The target was a 10 kDa chaperonin from Eutetramitia: MSSRLRKLVPLFDRVLIKRVKVPEATQIQGIYVPESAKTKQNPEGEVVAVGDKVSLKVGDKVLLPEYEGGKVKFDGEQFDMYREDEILCKISEQ

The starting binder was an antibody Fv: VH: QVQLVQSGAEVKKPGSSVKVSCKASGYTFTDYYMHWVRQAPGQGLEWMGWINPEDGDTQYNEKFKGRVTITADKSTSTAYMELSSLRSEDTAVYYCARELYGVYYWGQGTTVTVSS VL: DIQMTQSPSSLSASVGDRVTITCKASQNIDKDLAWYQQKPGKAPKSLISSAKNLASGVPSRFSGSGSGTDFTLTISSLQPEDFATYFCQQDYSEPGTFGQGTKVEIK

Predicted starting complex, target first:
């Protein structure tokens, strides 16, 4: 059984994403050093659901643009919503 | 890379308990439900229950009510399934499986053999 | 509980064959149907979710269809690596029940 009572089903070319969380910033001498200041790397995510015009597959790991997608809060959960053409790359594993 | 690594095989006597661990990596542990599913030799798959690691909420298959306990440790990204009062018919491979929106990623399985 | 019945329970096929496996639910489960592939000694692997949505890394020769009570998994051109047991699972209500499996064997 699905653990959830309701699901989001993206429309058209929308892709529902769970972002991979970036490690918390390290504090040095009482001053936070944000993780973004240590590395310049685009966020990654996992595709959770896809619209009917999307070629990406559920479970694909993807590289996202530096900007955040549409924030989605639904039934106590957080997702990001992108149009497929905003997603930069699939990440393949070897 | 998503990985679910389960504890090793166990041989148990009837009446005892077994606790199987499932260590998750490569994803945010609290964003996905964790299910436990078993498969007796030559048989199909049987759902045992799930846990939401975020808040510890659980649901169990009525068949196992009172004998199964599923827990999660957020600090180690590890889920556990404990089955008590073991019988020979509990001999099976036990799987953990990460789930979101009906899509599952499975651990390698843990063989539990119950014999005298 | 919702009963899931697969047919056939086993079949023999040759490489290149079109293979069709069906799964019938004892009540309406909308599109909440998943398909899994399992090879001997290995964990199941997700193939399809929500009746028709291919999982990441699954070849396009796999397709799913159906809604309500009748569902179909199709392999358009069977490959050597596709000889395995296939399970359906309803994801509509607890307990999430599985079909008994369909073993696809080499002819």

The site combined a stretch of strands with the target's N-terminal loop. The strands offered nonpolar L16, V48, V58 and F79 alongside charged K18, E46 and D60, while the loop supplied M1, S3, R4, K7 and L8. Binder residues are labeled heavy or light, and are numbered sequentially along each chain. Every structure and binding outcome here was predicted by computer, not measured. Each variant was built on the best design so far, the incumbent, and compared with it.

The first variant paired heavy D31S with light G96N. Heavy D31, in CDR-H1, rested against target K18, while light G96, in CDR-L3, had no lasting contact. Predicted binding was essentially unchanged, and the starting design stayed. The serine still met K18, suggesting that this contact did not require a negative charge. Elsewhere, light E94 gained a hydrogen bond to target S2 and light D91 lost its salt bridge to target K7.

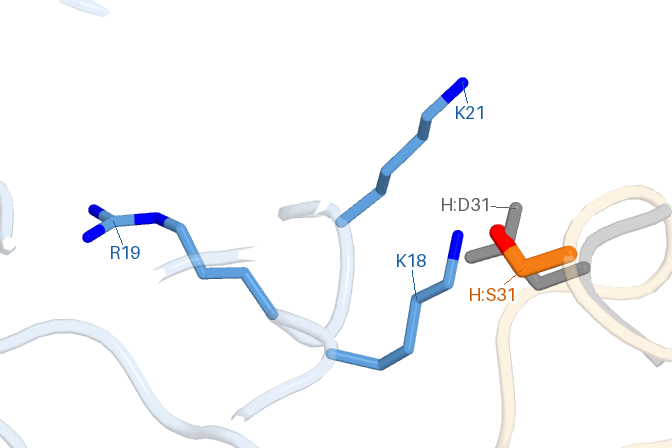
Heavy D31S beside target K18, R19 and K21, with the old side chain in gray, the new one in orange and target residues in blue. These views use one predicted model apiece and draw its polar contacts as dashes; only those that persist from model to model count as bonds in the text.

Next came heavy D31H with light S56W. Heavy D31 lay against target K18. Light S56, in CDR-L2, nestled against target G59 and D60, hydrogen-bonding to D60 and, backbone to backbone, to V58. The pair was predicted to destabilize the complex severely, and no reliable binding pose emerged. Tryptophan may have been too bulky for the serine's snug spot, though the histidine could also have contributed.

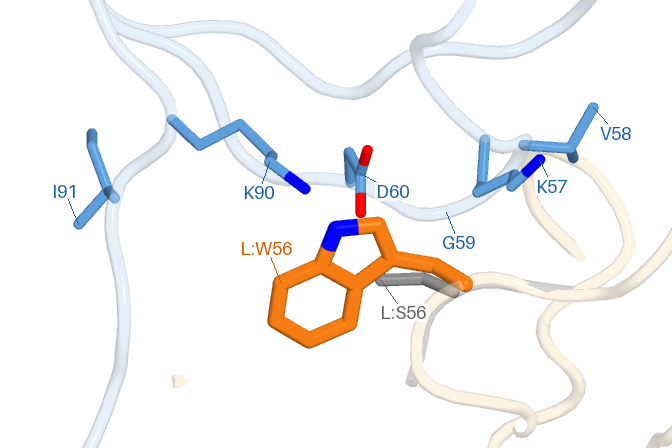
Light S56W laid onto the earlier design's pose, near target K57, V58, G59 and D60.

Light L54M/S93R changed a CDR-L2 leucine that touched target K57 and a CDR-L3 serine with no regular partner. The prediction hardly moved, so neither swap was kept. Methionine met K57 as leucine had, probably because either can lie along a lysine's hydrocarbon stem, and the arginine only grazed target M1.

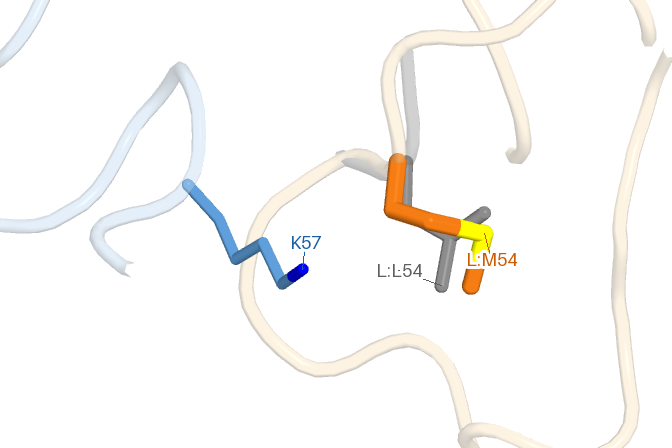
Light L54M next to target K57.

Light D91L/Y92N replaced two neighbors in CDR-L3: the aspartate that formed a salt bridge with target K7, and a tyrosine without a stable contact. This variant was predicted to bind more tightly and became the incumbent. The leucine settled against target M1, their backbones joined by a hydrogen bond, while the asparagine brushed the same residue. Engaging the N-terminus may have outweighed losing both the salt bridge and heavy Y101's contacts with target L16 and F79, but neither swap was tested alone.

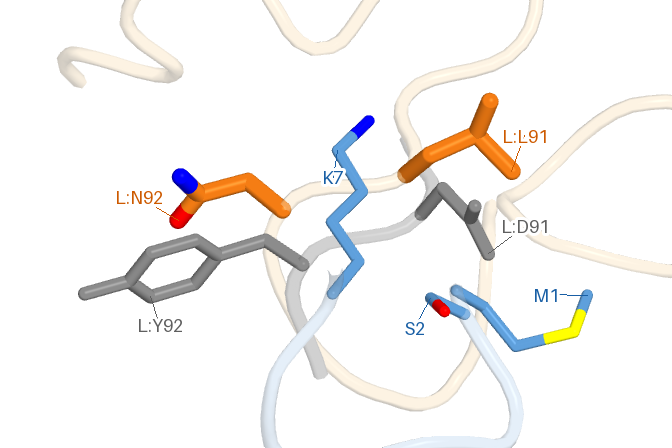
Light D91L/Y92N with target M1, S2 and K7.

Heavy Y101E was then combined with light L91I. The tyrosine, in CDR-H3, lay against target R4, K7, L8 and V48 and hydrogen-bonded to the L8 backbone; the leucine held target M1. A large predicted loss followed, with no trustworthy pose to inspect. Placing a charge among nonpolar side chains was a plausible cause, although the isoleucine's share was unknown.

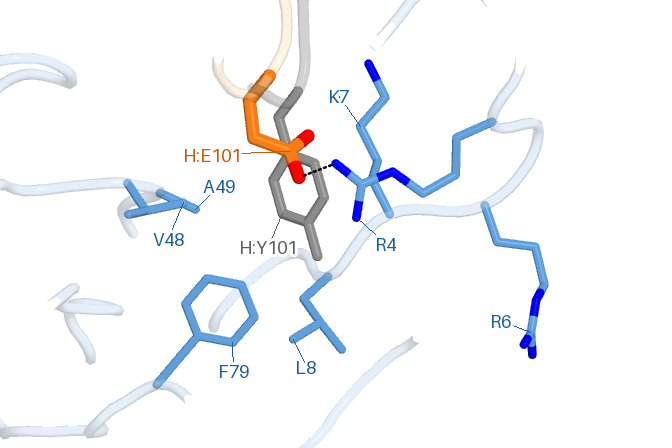
Heavy Y101E among target R4, K7, L8, V48 and F79.

Heavy D57E/E99D lengthened one acidic side chain and shortened another. Heavy D57, in CDR-H2, had no persistent contact, whereas heavy E99, in CDR-H3, made a hydrogen bond to target S3 and a salt bridge to R4. The swaps were predicted to stabilize the complex, and both were carried forward. Heavy D99 kept those interactions and heavy E57 remained unengaged. Nearby, heavy Y32 gained contact with target K18 and heavy L100 with target E46, while heavy D31 traded its packing and salt bridge with K18 for a backbone hydrogen bond. Perhaps the heavy loops sat better against the strands.

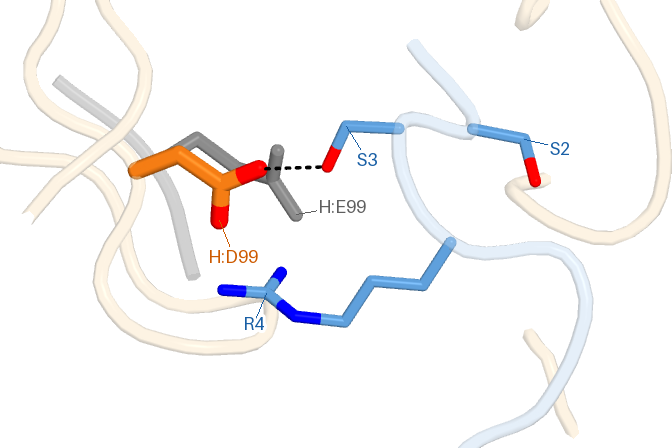
Heavy E99D with target S2, S3 and R4.

Heavy T28W with light N92S altered a CDR-H1 threonine touching target K21 and an asparagine that by now skimmed target S2. Binding was predicted to weaken. Yet the tryptophan spread across target V20, K21 and P23 and hydrogen-bonded to the K21 backbone, while the serine gave up only a marginal contact. The contacts did not explain this result.

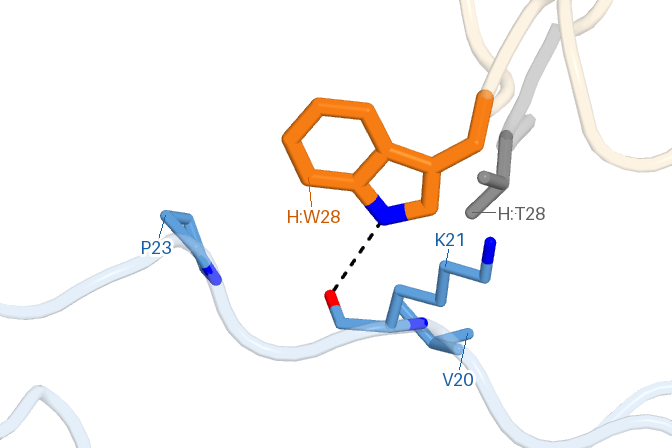
Heavy T28W alongside target V20, K21 and P23.

Heavy D31Y/Y101G came next. In the incumbent, the aspartate made a backbone hydrogen bond to target K18 and a salt bridge to K21, and the tyrosine reached target R4, K7, L8, L16, V48, A49 and F79. The outcome was a predicted loss. Heavy Y31 leaned on target K18 and K21 and bonded to the R19 backbone, but the glycine scarcely reached V48 and V58, and heavy D99 lost its salt bridge to target R4. The new CDR-H1 contacts probably could not make up for vacating the nonpolar patch.

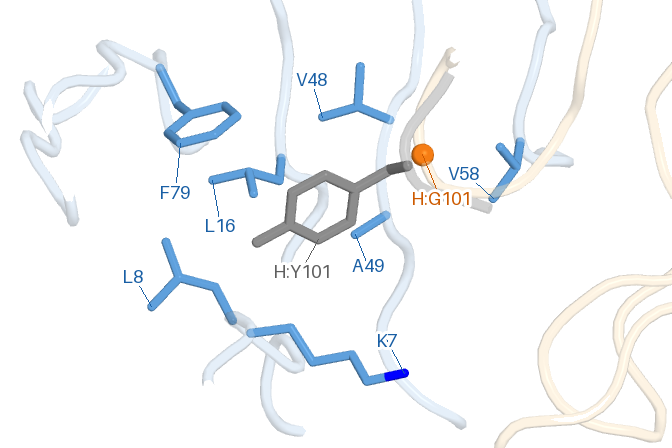
Heavy Y101G with target K7, L8, L16, V48, V58 and F79.

Heavy D99E/V103I lengthened the aspartate that bonded to target S3 and R4 and enlarged a CDR-H3 valine resting on target V58. This variant was predicted to bind more weakly. The glutamate kept the R4 salt bridge without the S3 hydrogen bond, and the isoleucine still met V58, though heavy L100 no longer did. Heavy D31 also lost its backbone bond to target K18. Together with the earlier swap in the opposite direction, this suggested a preference for aspartate at heavy 99, without isolating it.

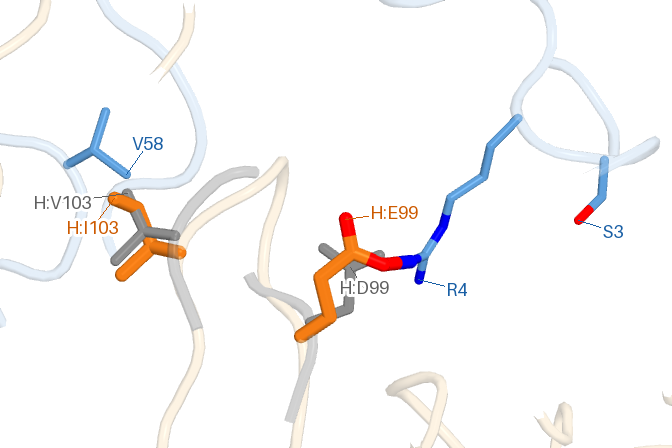
Heavy D99E/V103I with target S3, R4 and V58.

Heavy Y32N was paired with light L91G. The CDR-H1 tyrosine lay against target K18 and hydrogen-bonded to E46; the leucine touched target M1 and made a backbone hydrogen bond to S2. The swaps were predicted to destabilize the complex. The asparagine found no steady partner and the glycine kept only the backbone bond. Light D32 gained a salt bridge to target K7, apparently too little to offset what the larger side chains had provided.

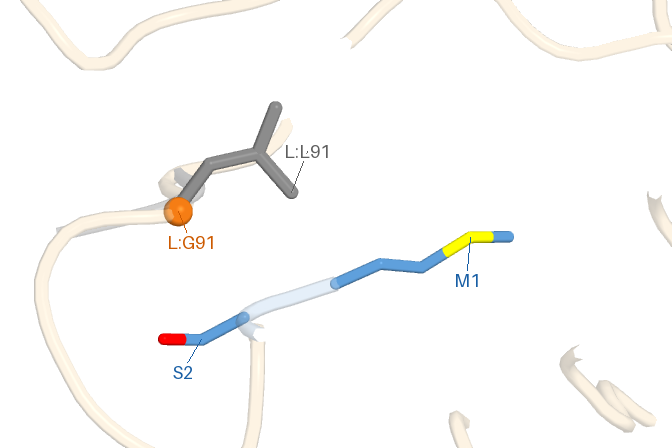
Light L91G beside target M1 and S2.

Heavy Y101F with light S56Y removed the hydroxyl from the tyrosine that covered the nonpolar patch and bonded to the target L8 backbone, and enlarged the serine at target V58, G59 and D60. Predicted binding fell sharply, and the Fv could not be placed with confidence. The missing hydroxyl may have mattered, but the result also echoed the earlier variant with an aromatic residue at light 56.

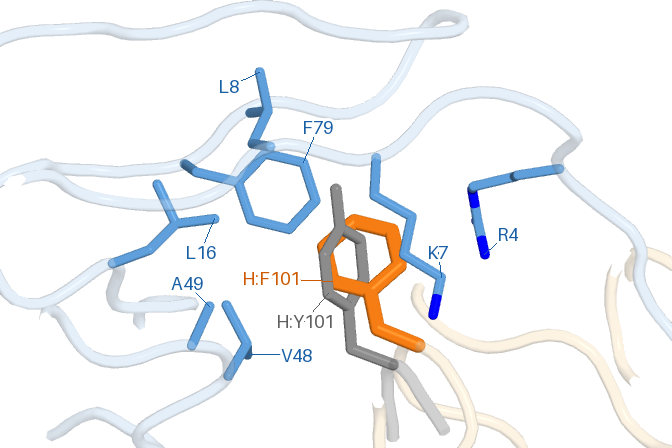
Heavy Y101F among target K7, L8, L16, V48 and F79.

Heavy T28S/Y101I trimmed the threonine next to target K21 and put a branched aliphatic side chain where the ring met target L8, L16, V48 and F79. The variant was predicted to bind far more weakly, and its pose was unresolved. Since threonine to serine is a mild change, the likelier reading was that hydrophobicity alone could not replace the tyrosine's reach and hydrogen bond.

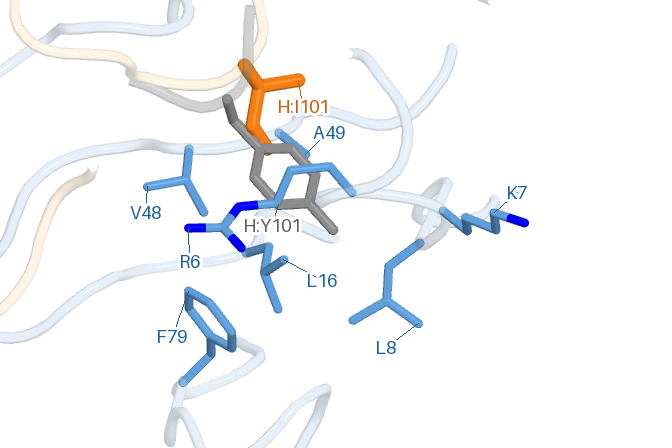
Heavy Y101I with target K7, L8, L16, V48 and F79.

Heavy D31P/V103M replaced the aspartate that engaged target K18 and K21 and the valine on target V58. It brought a predicted loss. Proline preserved the backbone hydrogen bond to K18, and methionine still touched V58. The packing and salt bridge with K21 were gone, however, which may have accounted for some of the difference.

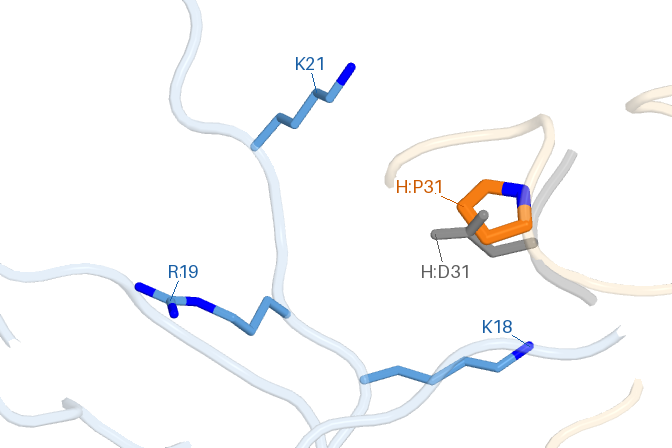
Heavy D31P near target K18, R19 and K21.

Heavy G102F/V103L changed adjacent CDR-H3 residues, a glycine with no consistent contact and the same valine on target V58. A predicted gain made this the new incumbent. The phenylalanine only brushed V58 and the leucine had no lasting contact, but heavy Y33 now met target R4 and heavy Y104 met target G59. The benefit may therefore have been indirect, arising from how the pair shaped the loop.

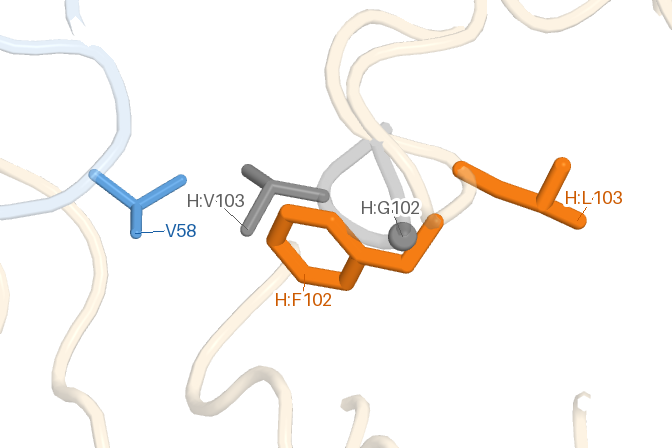
Heavy G102F/V103L beside target V58.

Heavy Q59T/L100S altered a CDR-H2 glutamine that grazed target M1 and S3 and a CDR-H3 leucine seated on target E46, V48 and V58. The complex was predicted to be less stable. The threonine made no steady contact, and the serine only skimmed E46 and V48. Heavy Y32 also lost its hydrogen bond to target E46, and heavy Y101 its contact with target A49. A small polar residue probably could neither cover the valines nor support its neighbors as leucine had.

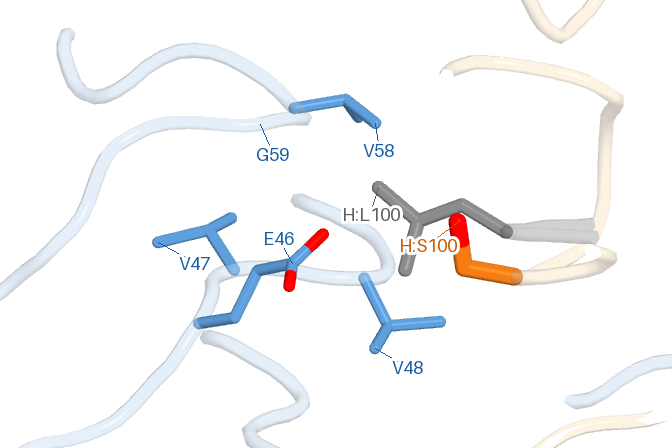
Heavy L100S with target E46, V48 and V58.

Heavy L100V/Y101V shortened both the leucine on target E46, V48 and V58 and the tyrosine spanning the N-terminal loop and the strands. The predicted loss was large, leaving no dependable pose. Valine branches close to the backbone and likely lacked the reach and shape for this surface.

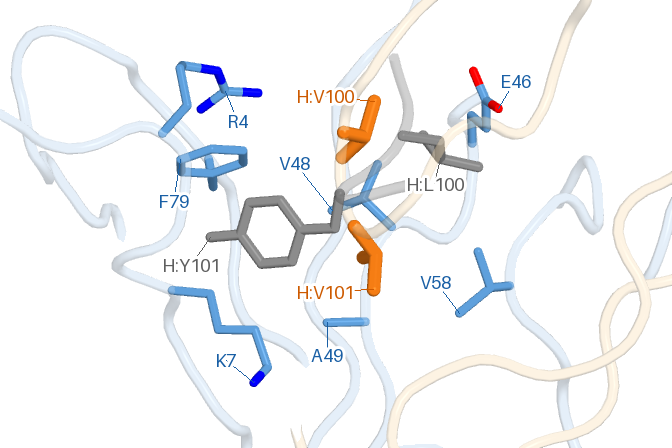
Heavy L100V/Y101V with target R4, K7, E46, V48, V58 and F79.

The best design overall carried heavy D57E/E99D/G102F/V103L and light D91L/Y92N. It was predicted to bind far more tightly than the starting Fv, with moderate confidence in the modelled interface. Its sequence was: VH: QVQLVQSGAEVKKPGSSVKVSCKASGYTFTDYYMHWVRQAPGQGLEWMGWINPEDGETQYNEKFKGRVTITADKSTSTAYMELSSLRSEDTAVYYCARDLYFLYYWGQGTTVTVSS VL: DIQMTQSPSSLSASVGDRVTITCKASQNIDKDLAWYQQKPGKAPKSLISSAKNLASGVPSRFSGSGSGTDFTLTISSLQPEDFATYFCQQLNSEPGTFGQGTKVEIK

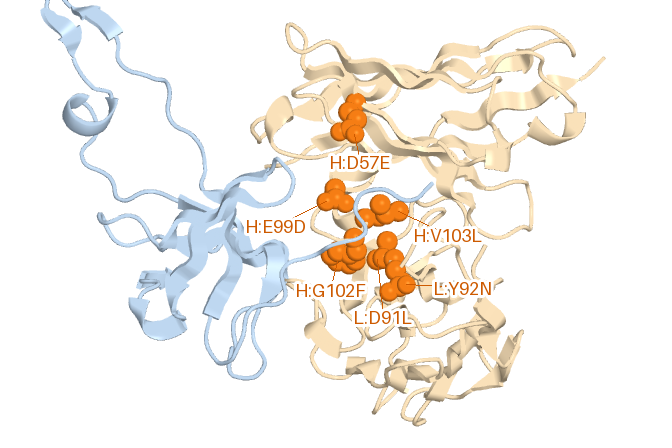
The whole final complex, with the target in pale blue, the binder in pale orange and side chains that differ from the start as orange spheres.

Against this target, the predictions favored a CDR-H3 that covered the nonpolar patch: leucine at heavy 100 on target V48 and V58, and tyrosine at heavy 101 reaching target L8, L16 and F79 while bonding to the loop's backbone. Around that core they favored complementary polar groups, with heavy D99 facing target R4, heavy D31 facing K21, and heavy Y32 and R98 facing E46. A small hydrogen-bonding serine at light 56 suited target V58 to D60, and light 54 accepted leucine or methionine against target K57. Light L91/N92 and heavy F102/L103 were favored as pairs, although neither pair held a firm contact in the final model.

The changes to avoid, all seen only in combination with other swaps, were replacing heavy Y101, shrinking heavy L100 or Y32, and putting a bulky aromatic at light 56. Extra contacts from large rings at heavy 28 or 31 were not enough to yield a predicted gain.